Researcher: The target is a phosphopantetheine-binding protein from Flavobacterium psychroterrae: QYVAPVTDLEIELVKIWQEVLGVETIGITDNFFELGGHSLSATVVINKIMKSLNIEISLRDFLFKNDIRGIAEVISEREWLTTEVSFKNEIII

The starting nanobody, numbered sequentially along its chain, is: QVQLQESGGGLVQPGGSLRLSCAASGDNFFIHVAGWYRQAPGHQRELVAVKRISGPPEYTESVKGRFTISRDNARKMVYLQMNSLKPEDTAVYYCNAIISFPGLLNPEAYNYWGQGTQVTVSS

Folding the sequences together gives this model.
């Protein structure tokens, strides 16, 4: 079942996967390997994520999660993405 | 070095609309969190809207349904669409961004502010 990207991160990840895999329609729960991915193309994706977003993901984490929702969860745990923004705080990590 | 510059403020009648823009300029940077704050005379600066790359936009209660924050990541632009404006929305509006730079292991994020743009809603 197709699950559309919602966040800016998910949208960018879909775009990167489309470029690397050559697949037009990618849902955020679609399995990377079922779409034709493999370890080499995963490395290409990881490098594009670093270049596009300045975010590093290990190959281990990428292969373990195997879909965009899972990858986005790993990325979202970055300290500077989870820091609260409020009237009392200016956040610098 | 990154600079944030707001534009789009002005004088508007109650019920009107304005669109604020924030242009981020500099060498090789990535915006991870974008926000809009406002400060009225005699009041503390308050958060209006925030958008992380990883989540949905969030708004202070008084602007929900009226304001929309958006981003154009390719152009390094952040926007605030303000509809159904009220005199209570009168303030200086500041663009805020949490930004990282390439080439750092475990990159640190840096907090940047614009200079502000005045929004005045006539009473």
């Amino acid at each position: 079942q197709y699950v559309a990207p919602v966040t800016d991160l998910e949208i960018e990840l879909v775009k990167i996967w489309q470029e690397v895999l050559g697949v037009e329609t990618i849902g955020i729960t679609d399995n990377f390997f079922e779409l034709g991915g493999h370890s080499l193309s995963a490395t290409v994706v990881i490098n594009k994520i670093m270049k596009s977003l300045n975010i590093e993901i290990s190959l281990r984490d990428f292969l373990f999660k195997n879909d965009i929702r899972g990858i986005a969860e790993v990325i979202s745990e970055r300290e500077w993405l989870t820091t609260e923004v409020s009237f009392k705080n200016e956040i610098i990590i | 070095q990154v600079q944030l510059q707001e534009s789009g403020g002005g004088l508007v009648q109650p019920g009107g609309s304005l669109r604020l823009s924030c242009a981020a300029s500099g060498d090789n940077f990535f915006i991870h969190v974008a926000g809009w704050y406002r400060q009225a005379p005699g009041h503390q600066r308050e958060l209006v809207a925030v958008k992380r790359i990883s989540g949905p936009p969030e708004y202070t209660e008084s602007v929900k349904g009226r304001f929309t924050i958006s981003r154009d990541n390719a152009r390094k632009m952040v926007y605030l669409q303000m509809n159904s404006l009220k005199p209570e929305d009168t303030a200086v509006y500041y663009c805020n961004a949490i930004i990282s730079f390439p080439g750092l292991l475990n990159p640190e994020a840096y907090n940047y502010w614009g200079q502000g743009t005045q929004v005045t809603v006539s009473s």

Modeller: All structures and binding outcomes here are predictions, with no measurements behind them.

Researcher: In the first round, is binding lower or higher after G55S in CDR2?

Modeller: Predicted binding is higher. Both glycine and serine only graze target Thr7, so contacts don't explain the gain, though serine may stiffen the loop. G55S enters the working design.

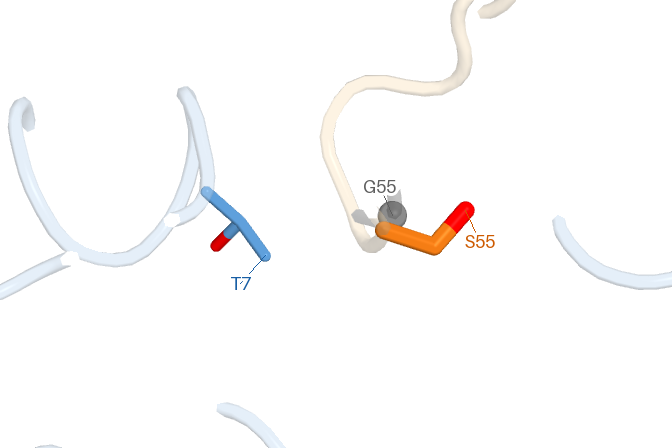
G55S beside target Thr7, with the old side chain gray, the new one orange and target residues blue. These views use one predicted model apiece and draw its polar contacts as dashes; only those that persist from model to model count as bonds in the text.

Researcher: Is binding diminished by S100H in CDR3?

Modeller: Yes, sharply, in the prediction. Ser100 hydrogen-bonds to target Asn54, while the histidine variant has no reliable placement. The ring may be too bulky for that close approach. Serine stays.

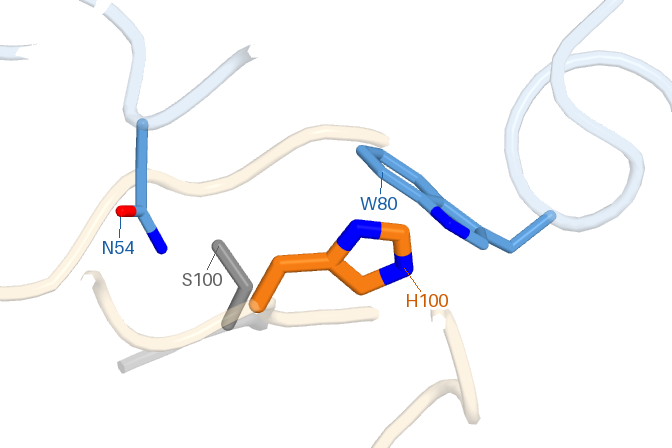
S100H overlaid on the earlier pose, with target Asn54 and Trp80.

Researcher: Should R52H in CDR2 and L105R in CDR3 go into affinity maturation?

Modeller: No, they greatly undermine predicted binding. Arg52 lightly touches target Leu81 to Thr83, whereas histidine hydrogen-bonds to the Leu81 backbone. Arg105 loses leucine's faint contact with target Glu56, and the binder shifts. Neither change can be blamed individually.

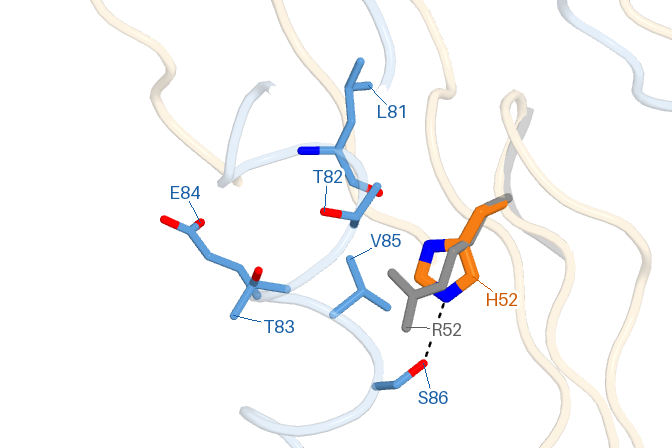
R52H beside target Leu81 to Ser86.

Researcher: Would you anticipate weaker binding with I98R in CDR3?

Modeller: No, comparable binding is expected. Isoleucine skims target Trp80, while arginine rests against it and hydrogen-bonds to the target's Thr83 backbone. These added contacts bring no clear benefit, so the working design stands.

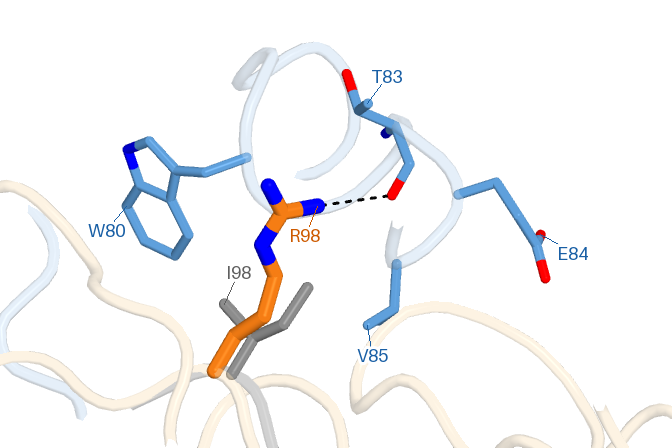
I98R with target Trp80 and Thr83 to Val85.

Researcher: Do K51D in CDR2 and F101Y in CDR3 make a weaker or stronger partner?

Modeller: Much weaker, the model suggests. Lys51 forms a salt bridge with target Asp8, and Phe101's backbone hydrogen-bonds to target Asn54. The variant has no dependable pose. Repulsion between two aspartates is plausible, but the tyrosine could also contribute.

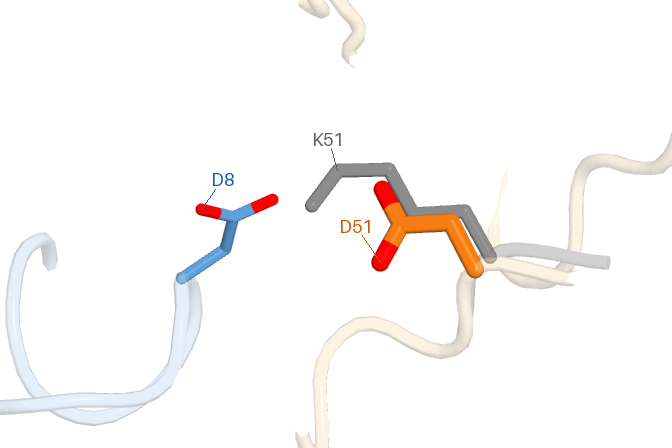
K51D beside target Asp8.

Researcher: Characterise the outcome of H32F in CDR1.

Modeller: Severely impaired predicted binding. Histidine nestles against target Ile55 and Trp80, while phenylalanine keeps Ile55 but trades Trp80 for Glu79. The binder moves, and despite new contacts elsewhere, its Ser100 loses the bond to target Asn54. The smaller, polar ring seems to fit better.

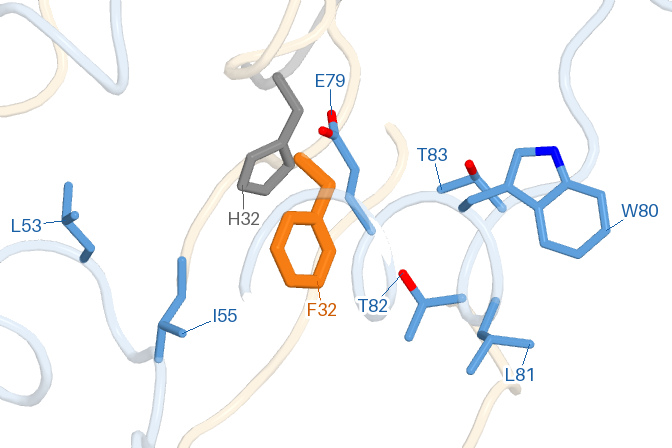
H32F with target Leu53, Ile55 and Glu79 to Thr83.

Researcher: Is binding lower or higher after P102I in CDR3?

Modeller: Far lower, as modelled. Proline only brushes target Asn54, yet with isoleucine no convincing complex emerges. Proline may shape the loop so that binder Ser100 and Phe101 can reach Asn54.

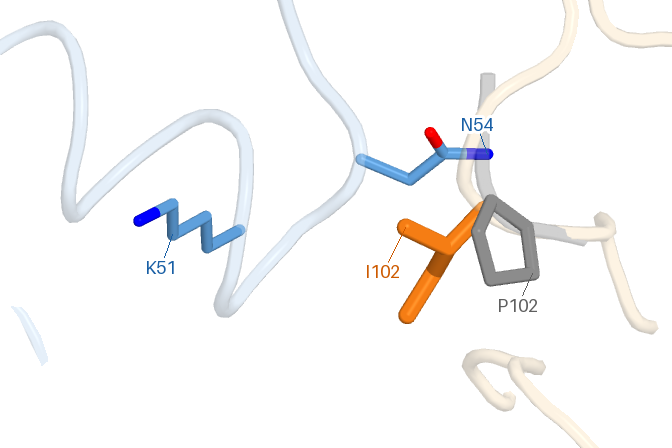
P102I near target Lys51 and Asn54.

Researcher: Is binding diminished by F30Y in CDR1 together with P107L in CDR3?

Modeller: No, predicted binding holds about level. Tyr30 keeps phenylalanine's contacts with target Ser52 to Asn54 and adds a hydrogen bond to the target's Lys51 backbone. Pro107 lies against target Asn54, whereas leucine's backbone bonds to target Trp80. The pair is tolerated but not adopted.

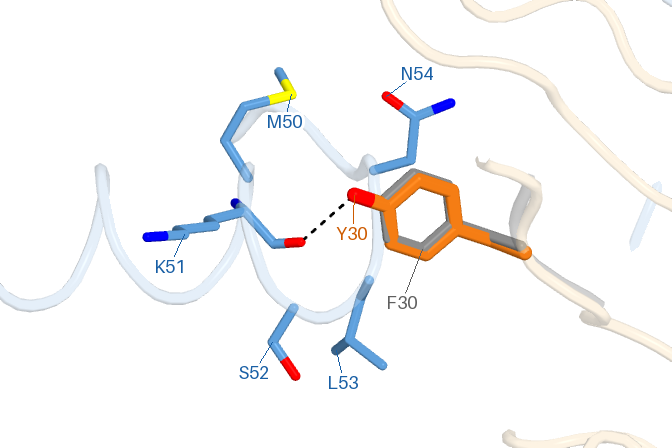
F30Y along target Met50 to Asn54.

Researcher: Should L105I in CDR3 go forward?

Modeller: It is optional, since predicted binding is essentially unaffected. Leucine's glancing contact with target Glu56 disappears with isoleucine, suggesting it matters little. The working design keeps leucine.

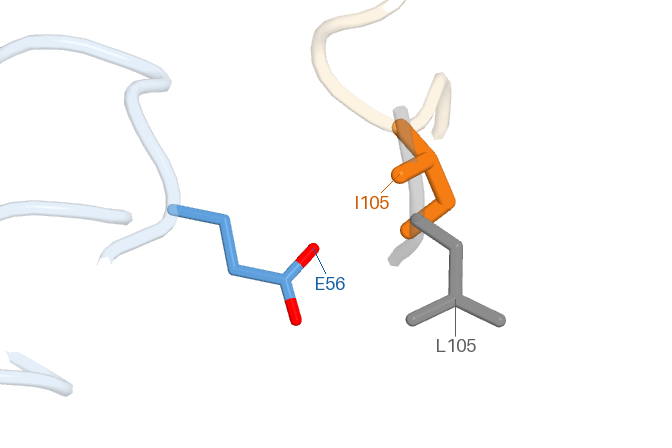
L105I near target Glu56.

Researcher: Would you anticipate weaker binding from S54T in CDR2 combined with I98R?

Modeller: No, better binding is expected. Threonine retains serine's contact with target Ser76 and adds Leu81, perhaps through its extra methyl. Where isoleucine skimmed target Trp80, Arg98 lies against Trp80 and Thr83 and hydrogen-bonds to both backbones. The pose shifts, and binder Arg52 bonds to the target's Thr82 backbone.

I98R alone was neutral, so the gain may come from threonine or from the combination. Both join the working design.

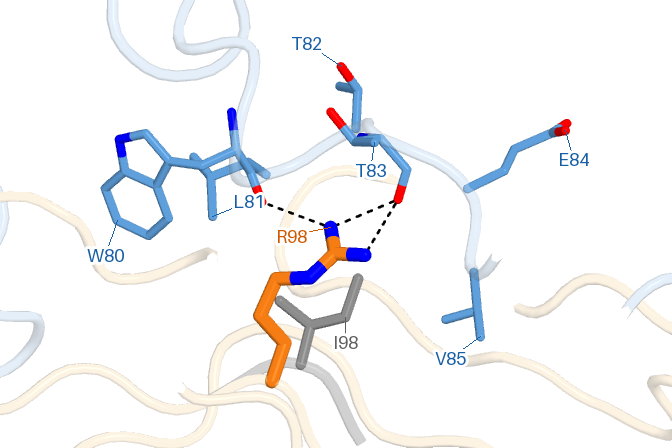
I98R beside target Trp80 to Val85.

Researcher: Do R52Y in CDR2 and R98N in CDR3 make a weaker or stronger partner?

Modeller: Far weaker, by prediction. Between them, the arginines hydrogen-bond to the target backbone from Trp80 to Thr83. Tyr52 instead reaches target Ser86 and Phe87, and Asn98 merely rests on Thr83. Losing that network probably hurts, though the two changes cannot be separated. Both arginines stay.

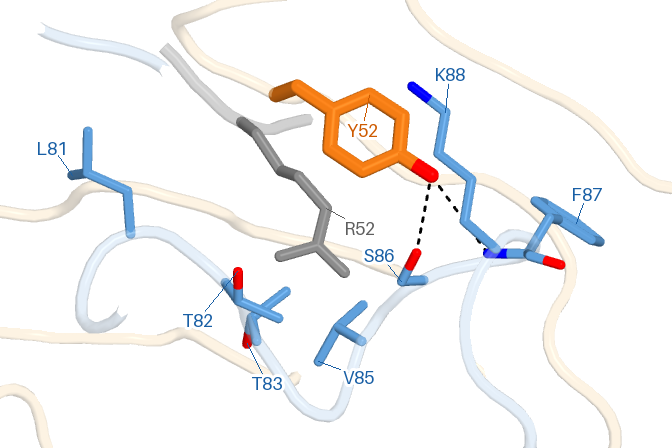
R52Y with target Leu81 to Thr83 and Val85 to Lys88.

Researcher: Characterise the outcome of N111D in CDR3.

Modeller: Improved predicted binding. Asparagine hardly meets target Val85, while aspartate sits against it and hydrogen-bonds to the target's Ser86 backbone. Binder Arg98 also gains a bond to target Thr83. A carboxylate accepts hydrogen bonds well from backbone NH groups, which may explain the gain. N111D joins the working design.

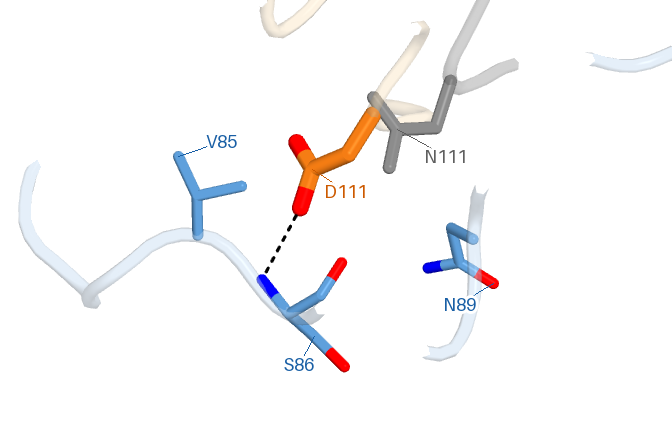
N111D with target Val85, Ser86 and Asn89.

Researcher: Is binding lower or higher after P107A in CDR3?

Modeller: Neither; the prediction is essentially the same. Proline and alanine both lean on target Trp80, so the proline ring seems dispensable here. The change is not adopted.

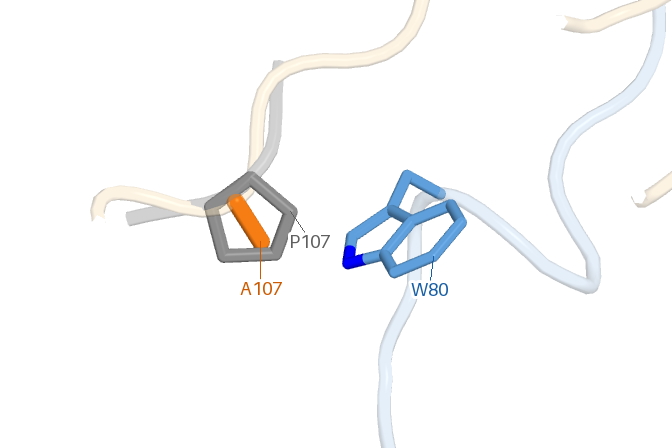
P107A beside target Trp80.

Researcher: Is binding diminished by T54Q in CDR2?

Modeller: Yes, predicted binding falls. Glutamine keeps threonine's contacts with target Ser76 and Leu81 and adds a hydrogen bond to the Leu81 backbone. Binder Ile53 swaps packing against target Asp8 for a backbone bond. The contacts don't readily explain the drop, though a longer, flexible side chain may cost more to hold still. Threonine stays.

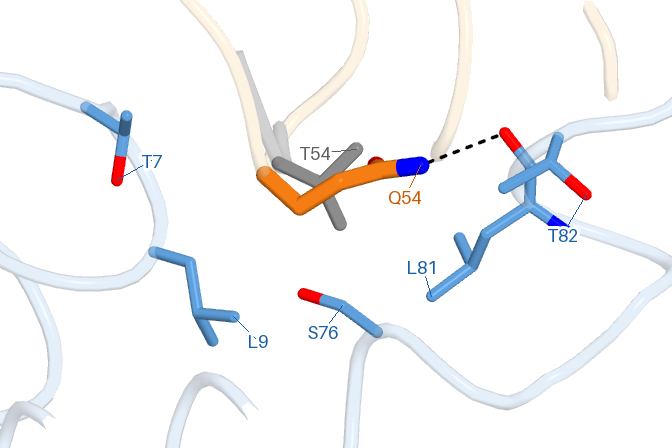
T54Q with target Thr7, Leu9, Ser76, Leu81 and Thr82.

Researcher: Should N28D in CDR1 go forward?

Modeller: It is optional, with predicted binding about unchanged. Neither asparagine nor aspartate makes lasting contact with the target, and the working design keeps asparagine.

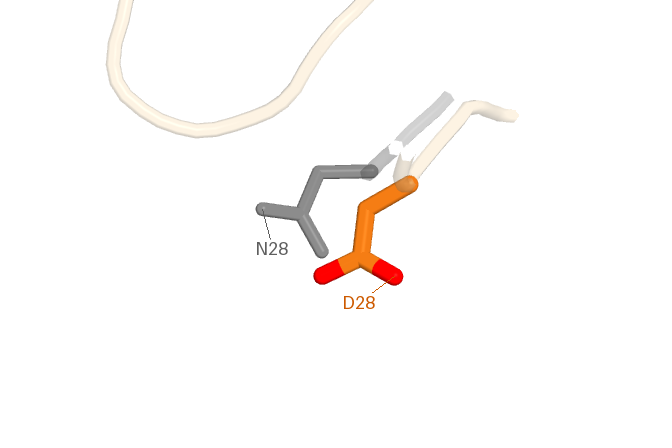
N28D, with no target residue close enough to show.

Researcher: Would you anticipate weaker binding with R98D in CDR3?

Modeller: Yes, much weaker binding is expected. Arginine hydrogen-bonds to the backbone of target Trp80, Thr83 and Glu84, while aspartate only grazes Glu84. The pose shifts, and framework Tyr37 and Arg45 lose target Phe87. Since isoleucine was tolerated earlier, repulsion from Glu84 and the backbone carbonyls probably compounds the lost bonds.

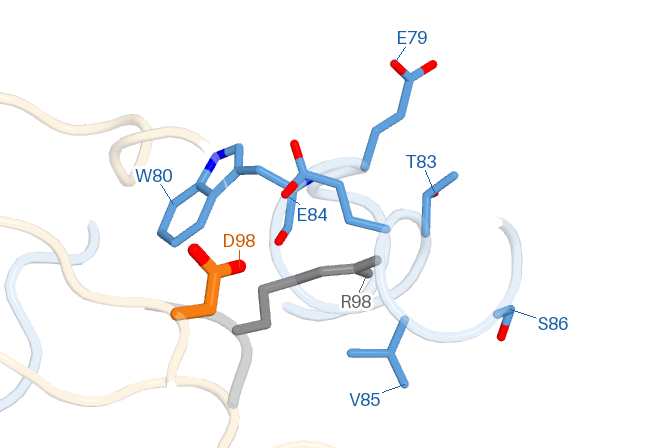
R98D with target Glu79, Trp80 and Thr83 to Ser86.

Researcher: Does A109W in CDR3 make a weaker or stronger partner?

Modeller: Much weaker, in the model. Alanine sits against target Trp80, whereas tryptophan meets Glu79 and Thr82. The binder is displaced, and its His32 loses target Trp80 and Leu81. There seems to be no room for the large ring, so alanine stays.

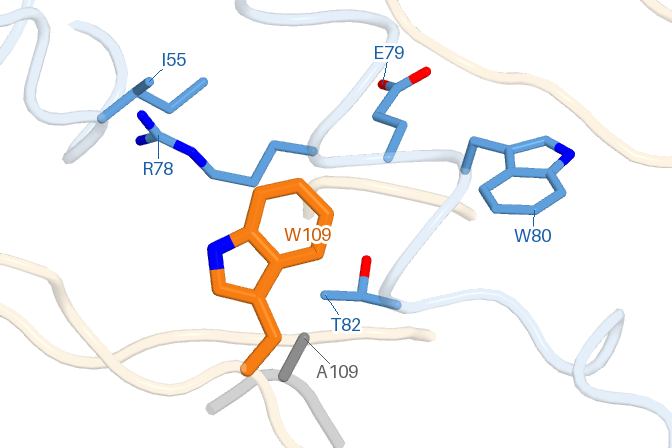
A109W with target Ile55, Arg78 to Trp80 and Thr82.

Researcher: Which design is best overall?

Modeller: The one carrying S54T, G55S, I98R and N111D, predicted to bind far better than the start: QVQLQESGGGLVQPGGSLRLSCAASGDNFFIHVAGWYRQAPGHQRELVAVKRITSPPEYTESVKGRFTISRDNARKMVYLQMNSLKPEDTAVYYCNARISFPGLLNPEAYDYWGQGTQVTVSS

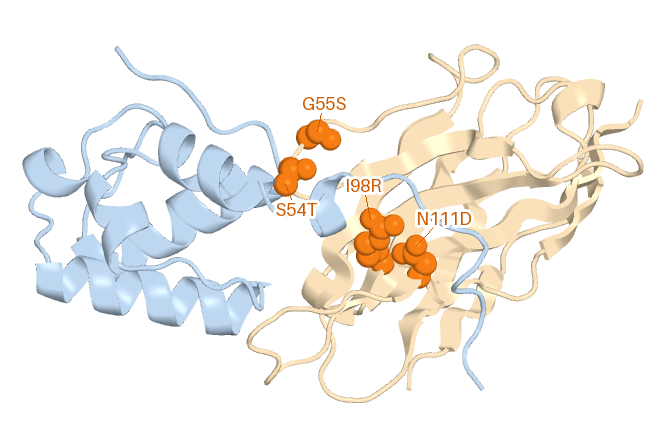
The final complex, with the target pale blue, the binder pale orange and changed side chains as orange spheres.

Researcher: What does this target want from a binder?

Modeller: The predictions favor long hydrogen-bond donors, binder Arg52 and Arg98, along the target backbone from Trp80 to Glu84, followed by an acceptor, binder Asp111, at target Ser86. Target Trp80 and Leu81 suit compact partners in binder His32, Thr54 and Ala109, and serine is preferred to glycine at binder position 55.

Target Asn54 is best met by the binder's small, polar Ser100, with Pro102 retained nearby and an aromatic residue at 30. Binder Lys51 supplies a positive charge for target Asp8, while framework Tyr37, Arg45 and Trp113 cover target Phe87.

The predictions argue against extra bulk at binder positions 32, 100 and 109, glutamine at 54, and an acid at 98 or, less certainly, 51. Positions 28, 105 and 107 tolerate modest changes. An added hydrogen bond does not by itself mean better predicted binding.